Fitting a minibinder to a bacterial immunity protein

The site posed a problem of mixed chemistry: exposed backbone groups needed hydrogen-bond partners, while aromatic and aliphatic side chains lay among charged ones. It belonged to immunity protein 26 of a polymorphic toxin system from Burkholderiaceae. All structures and outcomes here were model predictions, and none came from experiment.

The target sequence: MKMKEVINLLDGGKKSDPVLGDVFVMHMKGIGFIPGMVVKDDMKYGSERLYLIYIYNEISEDKNIGFRLVKENMIVPPALVTKMDWRANGGFEIIGNTQKAGMDVFKNHCFYDDLRMRYIDQNKEVCEKFDPCGIYAISNIGSEAISIYEKLNPGIEIVE

The starting 88-residue binder: MAKELLSLESKTVEYLLNDPEALKKYQKEYNEKYGTNIPIETFRFAIKYLKRVQKTKLTPEEFKRVKRSLRKRISNNGKGGRILLFDD

The two are predicted to dock like this:
């Protein structure tokens, strides 16, 4: 499987900057719509705002079905992204908002700092590993699509 | 003429971050040369990240890894590769 075939996502509809609690979809060719939610918007890296997202194991051919957004049902670990994934060529499409009080989210988040070979929490404090545990990196819709594709097709080789 | 992003010297990095017209020109030339459509904000982030890489005491291996992560991101219109983060 070629990487560009996996990351060449179908373009979303209306483009807008994300806010906390936004529910969005990504459209993977041959798979369907996969929902996500913006669960944290207060992490930064230098002057860059980072958004923590959950992506759920709730695949559908119809983006308007009222997805079940349960924090224990993520298809991949929480990921850090920038607003660019919702801009004109980004691919994430906002379909609603869960309101902050209604969000089903973990209180704390762990990230593996692969460069320094240590775990940190959402406050960048060094910690022992705990779940949910993502990667201390800026991801994007393409990298998440690859991880989702590998999750759905165990043992597949995705090449450049 | 656009230079490959990872080959930019620190003085060129500073110039691009402080001159909006220079950054626009770099974006246009890069996108034309490589057939990409990378937005200016993605270039601004990438060049800021490169500045941080050049100023941080990273080992040679760490340096290679962070630069490779940035190259993967840029080579796919900003849709590929995870950019490794680090704090001082």
């Amino acid at each position: 499987m070629k990487m560009k075939e996996v990351i060449n996502l179908l373009d979303g509809g209306k483009k807008s900057d994300p806010v906390l609690g936004d529910v969005f979809v990504m459209h993977m060719k041959g798979i369907g719509f996969i929902p996500g939610m913006v669960v944290k918007d207060d992490m930064k890296y230098g002057s860059e705002r980072l958004y923590l997202i959950y992506i759920y194991n709730e695949i559908s051919e119809d983006k308007n079905i009222g997805f079940r957004l349960v924090k224990e049902n993520m298809i991949v670990p929480p990921a850090l992204v920038t607003k660019m994934d919702w801009r004109a060529n980004g691919g994430f499409e906002i379909i609603g908002n869960t309101q902050k009080a209604g969000m089903d989210v973990f209180k704390n988040h762990c990230f593996y700092d692969d460069l320094r070979m240590r775990y940190i929490d959402q406050n960048k404090e060094v910690c022992e590993k705990f779940d949910p545990c993502g990667i201390y990196a800026i991801s994007n819709i393409g990298s998440e699509a690859i991880s989702i594709y590998e999750k759905l097709n165990p043992g597949i080789e995705i090449v450049e | 003429m656009a230079k490959e992003l990872l080959s930019l010297e620190s003085k060129t990095v500073e110039y691009l971050l402080n001159d909006p017209e220079a950054l626009k020109k770099y974006q246009k030339e890069y996108n034309e040369k490589y057939g990409t459509n990378i937005p200016i904000e993605t270039f601004r982030f990438a060049i800021k990240y490169l500045k941080r890489v050049q100023k941080t005491k990273l080992t040679p291996e760490e340096f290679k890894r962070v630069k490779r992560s940035l190259r993967k991101r840029i080579s796919n219109n900003g849709k590929g590769g995870r950019i490794l983060l680090f704090d001082d």

The binder met the target mainly through its third and fourth helices and its C-terminal loop, which ran along target residues Tyr136 to Ser143. Each candidate was made from the parent, the best design up to that point.

The first candidate had tyrosine in place of binder Glu62, histidine for Lys72, threonine for Gly81 and valine for Leu84. It lost a great deal of predicted affinity and was dropped. On the fourth helix, Tyr62 and His72 gained hydrogen bonds to the target's Leu115 backbone and Glu160, respectively. In the loop, however, backbone bonds to target Tyr136, Asn140 and Ser143 disappeared. Branched threonine may have fitted poorly where glycine had been.

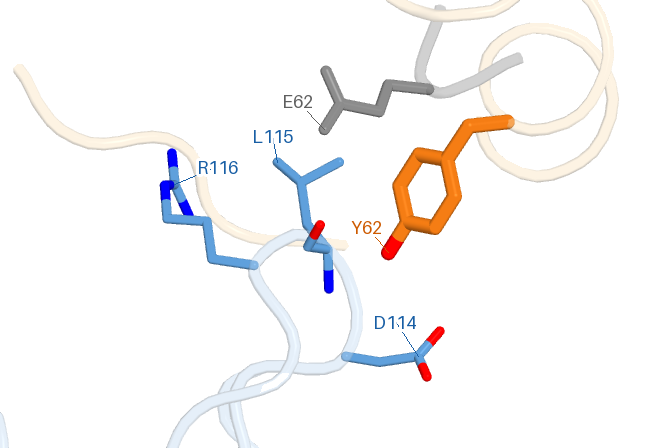
Tyrosine (orange) in place of binder Glu62 (gray), with target Asp114, Leu115 and Arg116 (blue). Throughout, dashed lines are the polar contacts of just the one model drawn; the text counts only contacts that most of the models share.

Next came tyrosine in place of each of Glu62, Gly81 and Phe86, with leucine for Lys79. Predicted binding was sharply reduced, and no reliable bound structure emerged. In the parent, Gly81 had bonded to target Ser143 through its backbone, and Lys79 had rested against target Asn89. I suspected that a ring at position 81 crowded that close approach.

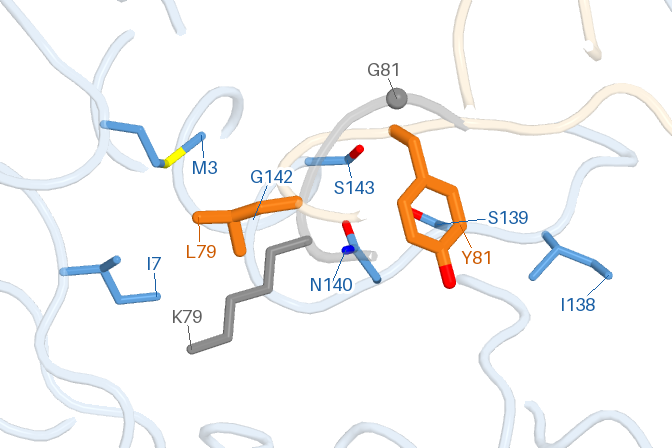
Leucine in place of Lys79 and tyrosine in place of Gly81, with target Met3, Asn140 and Ser143.

In a word, the prediction for glycine in place of Lys48, alanine for both Leu58 and Glu62, and phenylalanine for Leu85 was worse. The larger Phe85 reached target Leu50 and Leu80, but the third helix lost its hydrogen bond to target Ser47, and the fourth largely let go of target Leu115. The extra hydrophobic contact apparently did not make up for the trimming elsewhere.

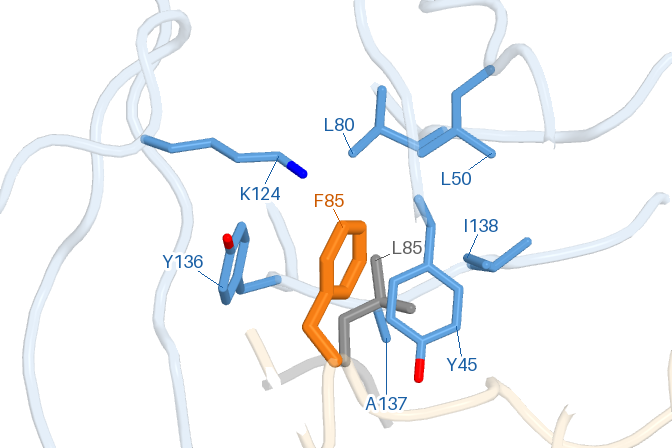
Phenylalanine in place of Leu85, with target Tyr45, Leu50, Leu80, Tyr136 and Ile138.

The computed effect of tyrosine in place of Glu41 and leucine for Lys48, both on the third helix, was about neutral. Tyr41 kept the contact with target Met84 and added hydrogen bonds to target Glu48 and Thr82, while nonpolar Leu48 gave up the bond to target Ser47. The changes either offset each other or mattered little, and the parent stayed.

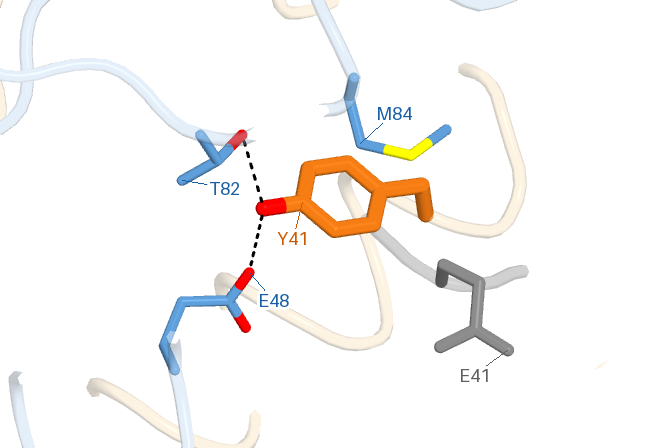
Tyrosine in place of Glu41, with target Glu48, Thr82 and Met84.

Glutamate in place of Leu58, with phenylalanine for Arg65, strongly destabilized the modelled complex and left its geometry uncertain. Arg65, on the fourth helix, had formed a salt bridge with target Asp114, which phenylalanine could not replace. That seemed the likelier cause, since loop residue Leu58 had only grazed the target, though a new charge there might have disturbed the binder's fold.

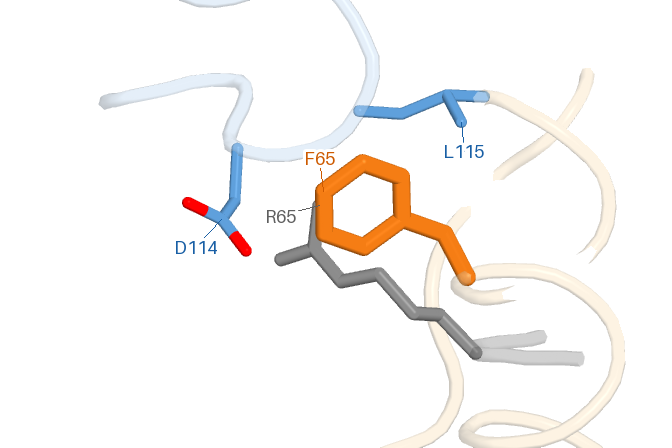
Phenylalanine in place of Arg65, with target Asp114 and Leu115.

The candidate with tyrosine in place of binder Phe45, methionine for Arg73, arginine for Lys79 and glutamate for Asp87 lost much of its predicted affinity. Met73 made no lasting contact where arginine had bonded to the backbone of target Ile138 and Ser139, and helix contacts with target Ile7, Tyr45 and Leu115 were lost. Yet the new tyrosine bonded to target Thr82, Arg79 still reached target Asn89, and Glu87 kept the salt bridge to target Lys124. No single swap could be blamed.

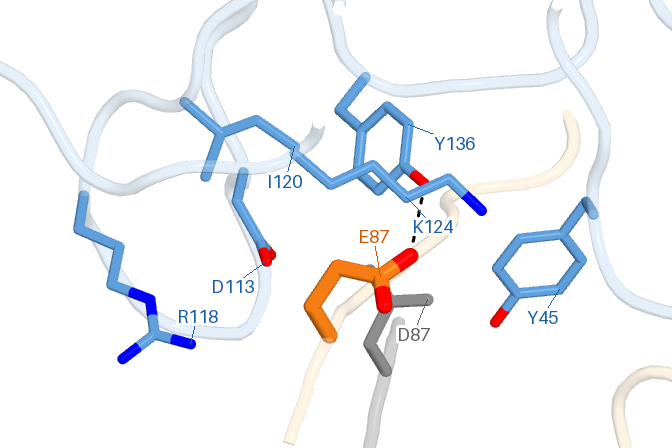
Glutamate in place of Asp87, with target Asp113, Arg118, Lys124 and Tyr136.

With leucine in place of Lys48, tyrosine for Arg65, lysine for Val66 and glutamine for Arg82, expected binding fell steeply. The binder could not be placed with confidence. In the parent's loop, Arg82 had paired with target Glu144 and bonded to target Ser139 and Ser147, while Val66 had leaned on target Leu115. Removing the positive partners of both Asp114 and Glu144 was plausibly costly.

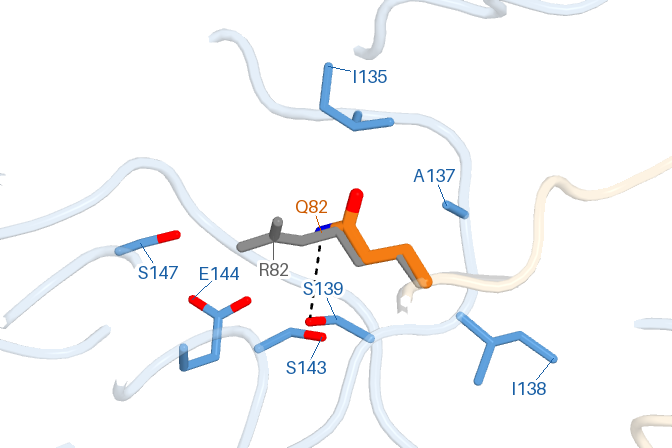
Glutamine in place of Arg82, with target Ser139, Ser143, Glu144 and Ser147.

For glutamate in place of Gly80 and methionine for Phe86, the predicted verdict was worse. Glu80 kept its backbone bond to target Asn140 and added packing against target Met3, Ile7 and Ile146, and Met86 preserved the phenylalanine's contacts. Binder Asp87 came close to the like charge of target Asp113, and some backbone bonding was lost, but the contacts gave no clear explanation.

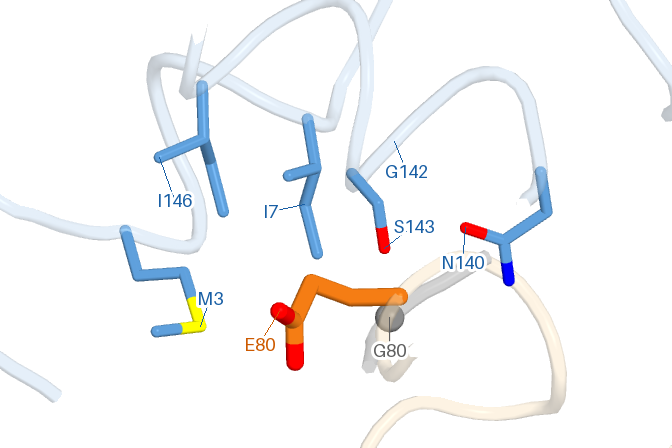
Glutamate in place of Gly80, with target Met3, Ile7, Asn140 and Ile146.

Isoleucine in place of Asn76 and leucine for Ile83 had an essentially neutral effect on predicted binding, and neither was kept. On the fourth helix, Ile76 touched target Met3 as well as Ile7. Leu83 retained the main-chain hydrogen bond with target Ile138, which either side chain could evidently support.

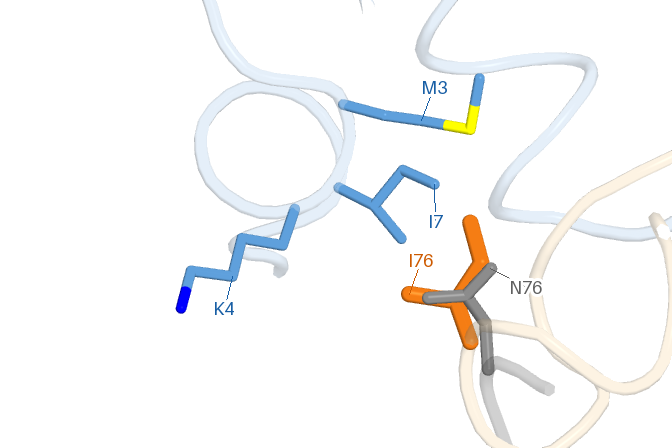
Isoleucine in place of Asn76, with target Met3, Lys4 and Ile7.

Leucine in place of Arg52, tyrosine for both Arg82 and Phe86, and glutamate for Asp87 greatly destabilized the predicted complex. With no dependable structure, I could only reason from the parent. Leucine could not reproduce Arg52's hydrogen bond to target Tyr45, and Tyr82 offered no charge to target Glu144. The other swaps were chemically milder.

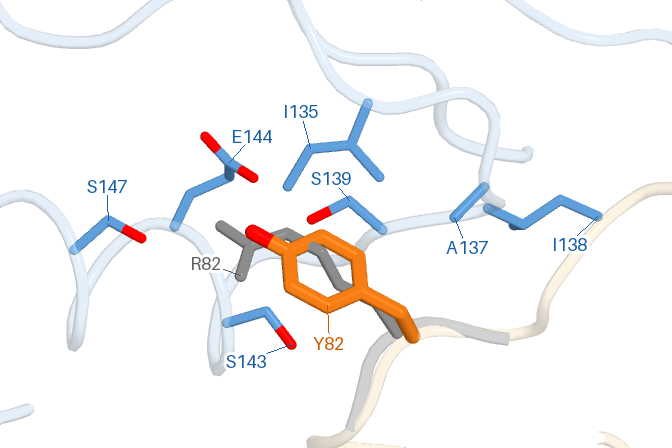
Tyrosine in place of Arg82, with target Ser139, Ser143, Glu144 and Ser147.

The candidate carrying alanine in place of Gly80 and leucine for Gly81 suffered a large loss of computed affinity and found no convincing placement. These glycines had brought the loop's backbone up to target Asn140 and Ser143. Since nothing else changed, at least one probably supplied a tight fit or a backbone shape that the larger residues could not match.

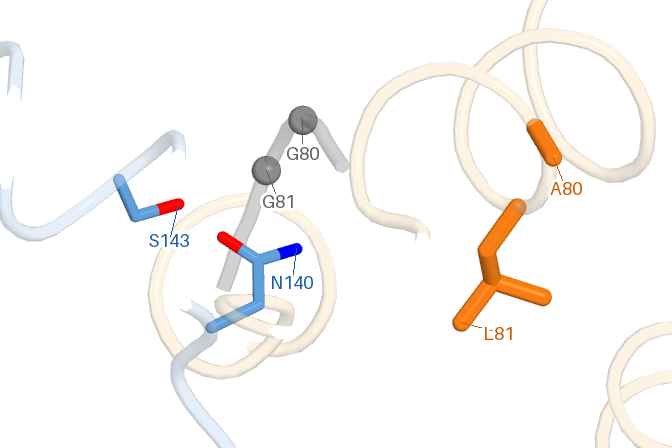
Alanine in place of Gly80 and leucine in place of Gly81, laid onto the parent's pose beside target Asn140 and Ser143.

Predicted binding improved with proline in place of Leu84 and isoleucine for Leu85, and this candidate became the parent. Leu84 had only brushed the target, whereas Pro84 settled against target Leu115. Ile85 stayed among target Tyr45, Tyr136, Ala137 and Ile138. Some hydrogen bonds went, including those from position 85 to target Tyr136 and from Gly81 to target Ser143, so those appeared dispensable. Proline may have stiffened the loop usefully, although the swaps were not tested separately.

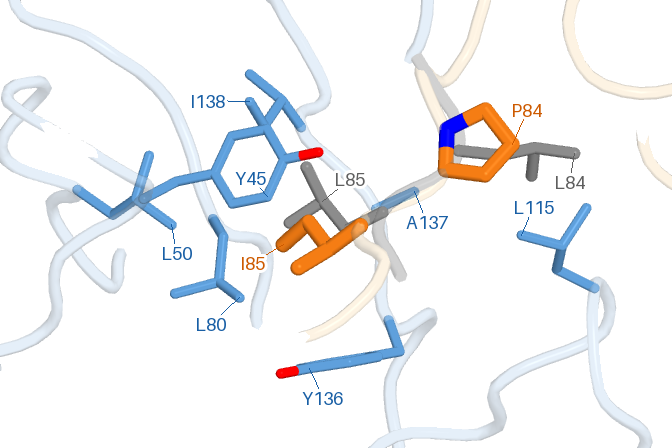
Proline in place of Leu84 and isoleucine in place of Leu85, with target Tyr45, Leu115, Tyr136 and Ile138.

On this new parent, alanine in place of Glu62 and tyrosine for Lys79 were predicted to be worse and were set aside. Tyr79 spread over target Met3, Leu9, Gly90 and Ile141. But Ala62 surrendered a salt bridge with target Arg116 and scarcely reached target Leu115, from which binder Arg65 and Pro84 also withdrew. The losses around Leu115 probably outweighed the new packing.

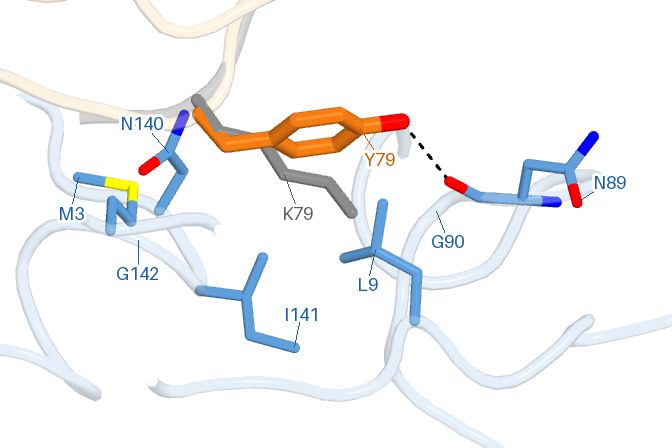
Tyrosine in place of Lys79, with target Met3, Leu9, Asn89, Gly90 and Ile141.

The modelled effect of lysine in place of Arg65, phenylalanine for Arg73, tyrosine for Lys79 and leucine for Ile83 was positive, and all were carried forward. Tyr79 lay against target Leu9 and Ile141 and bonded to the backbone of target Asn89, Gly90 and Gly142, a setting suited to a ring with a polar tip. Lys65 preserved the salt bridge with target Asp114, and Leu83 the bond with target Ile138. Phe73 hardly met the target, so arginine's bonding there seemed expendable. Tyr79, now with Glu62 intact, was a plausible but unproven source of the gain.

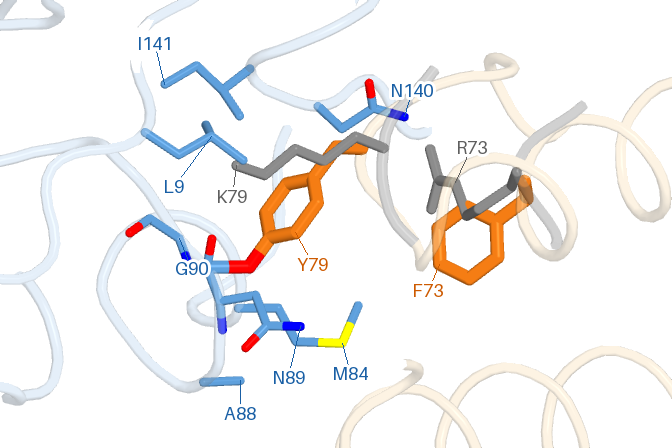
Tyrosine in place of Lys79 and phenylalanine in place of Arg73, with target Leu9, Met84, Asn89, Asn140 and Ile141.

Glycine in place of Ser69 and proline for Asp87 left the predicted stability of the complex about unchanged, so the parent stood. Position 69, on the fourth helix, had no persistent target contact either way. Pro87 traded polar bonds with target Lys124 and Tyr136 for packing against target Arg116, suggesting that a charge here was optional.

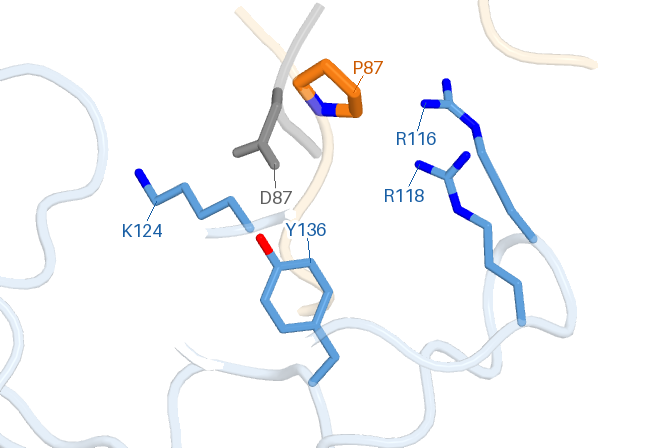
Proline in place of Asp87, with target Arg116, Arg118, Lys124 and Tyr136.

The best design overall carried Lys65, Phe73, Tyr79, Leu83, Pro84 and Ile85. It was predicted to bind far better than the starting design, through a confidently modelled interface.

Its sequence: MAKELLSLESKTVEYLLNDPEALKKYQKEYNEKYGTNIPIETFRFAIKYLKRVQKTKLTPEEFKKVKRSLRKFISNNGYGGRLPIFDD

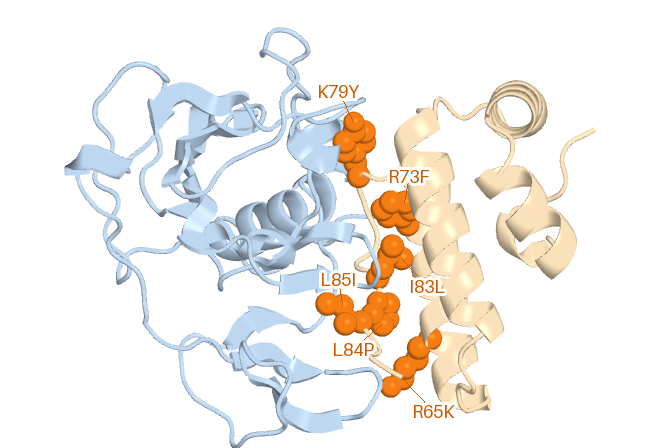
The final complex, with the target pale blue, the binder pale orange and the side chains that differ from the start as orange spheres.

The predictions favored a binder whose loop lay close along the target: glycines at 80 and 81, arginine at 82 for target Glu144, and leucine or isoleucine at 83 pairing its backbone with target Ile138. Around these, the improved designs had tyrosine at 79, proline at 84 and isoleucine at 85, the last against the hydrophobic patch by target Tyr45, though each arrived with other swaps. On the fourth helix, the predictions favored glutamate at 62, a positive side chain at 65 and valine at 66, facing target Asp114 to Arg116. Binder Phe45 and Tyr49 supplied aromatic packing from the third helix, while positions 41, 48, 69, 76 and 87 tolerated some change.

The swaps to avoid were those that enlarged Gly80 or Gly81, or removed the charge at 62, 65 or 82. Every candidate containing one was predicted to bind less well, even when it made new contacts.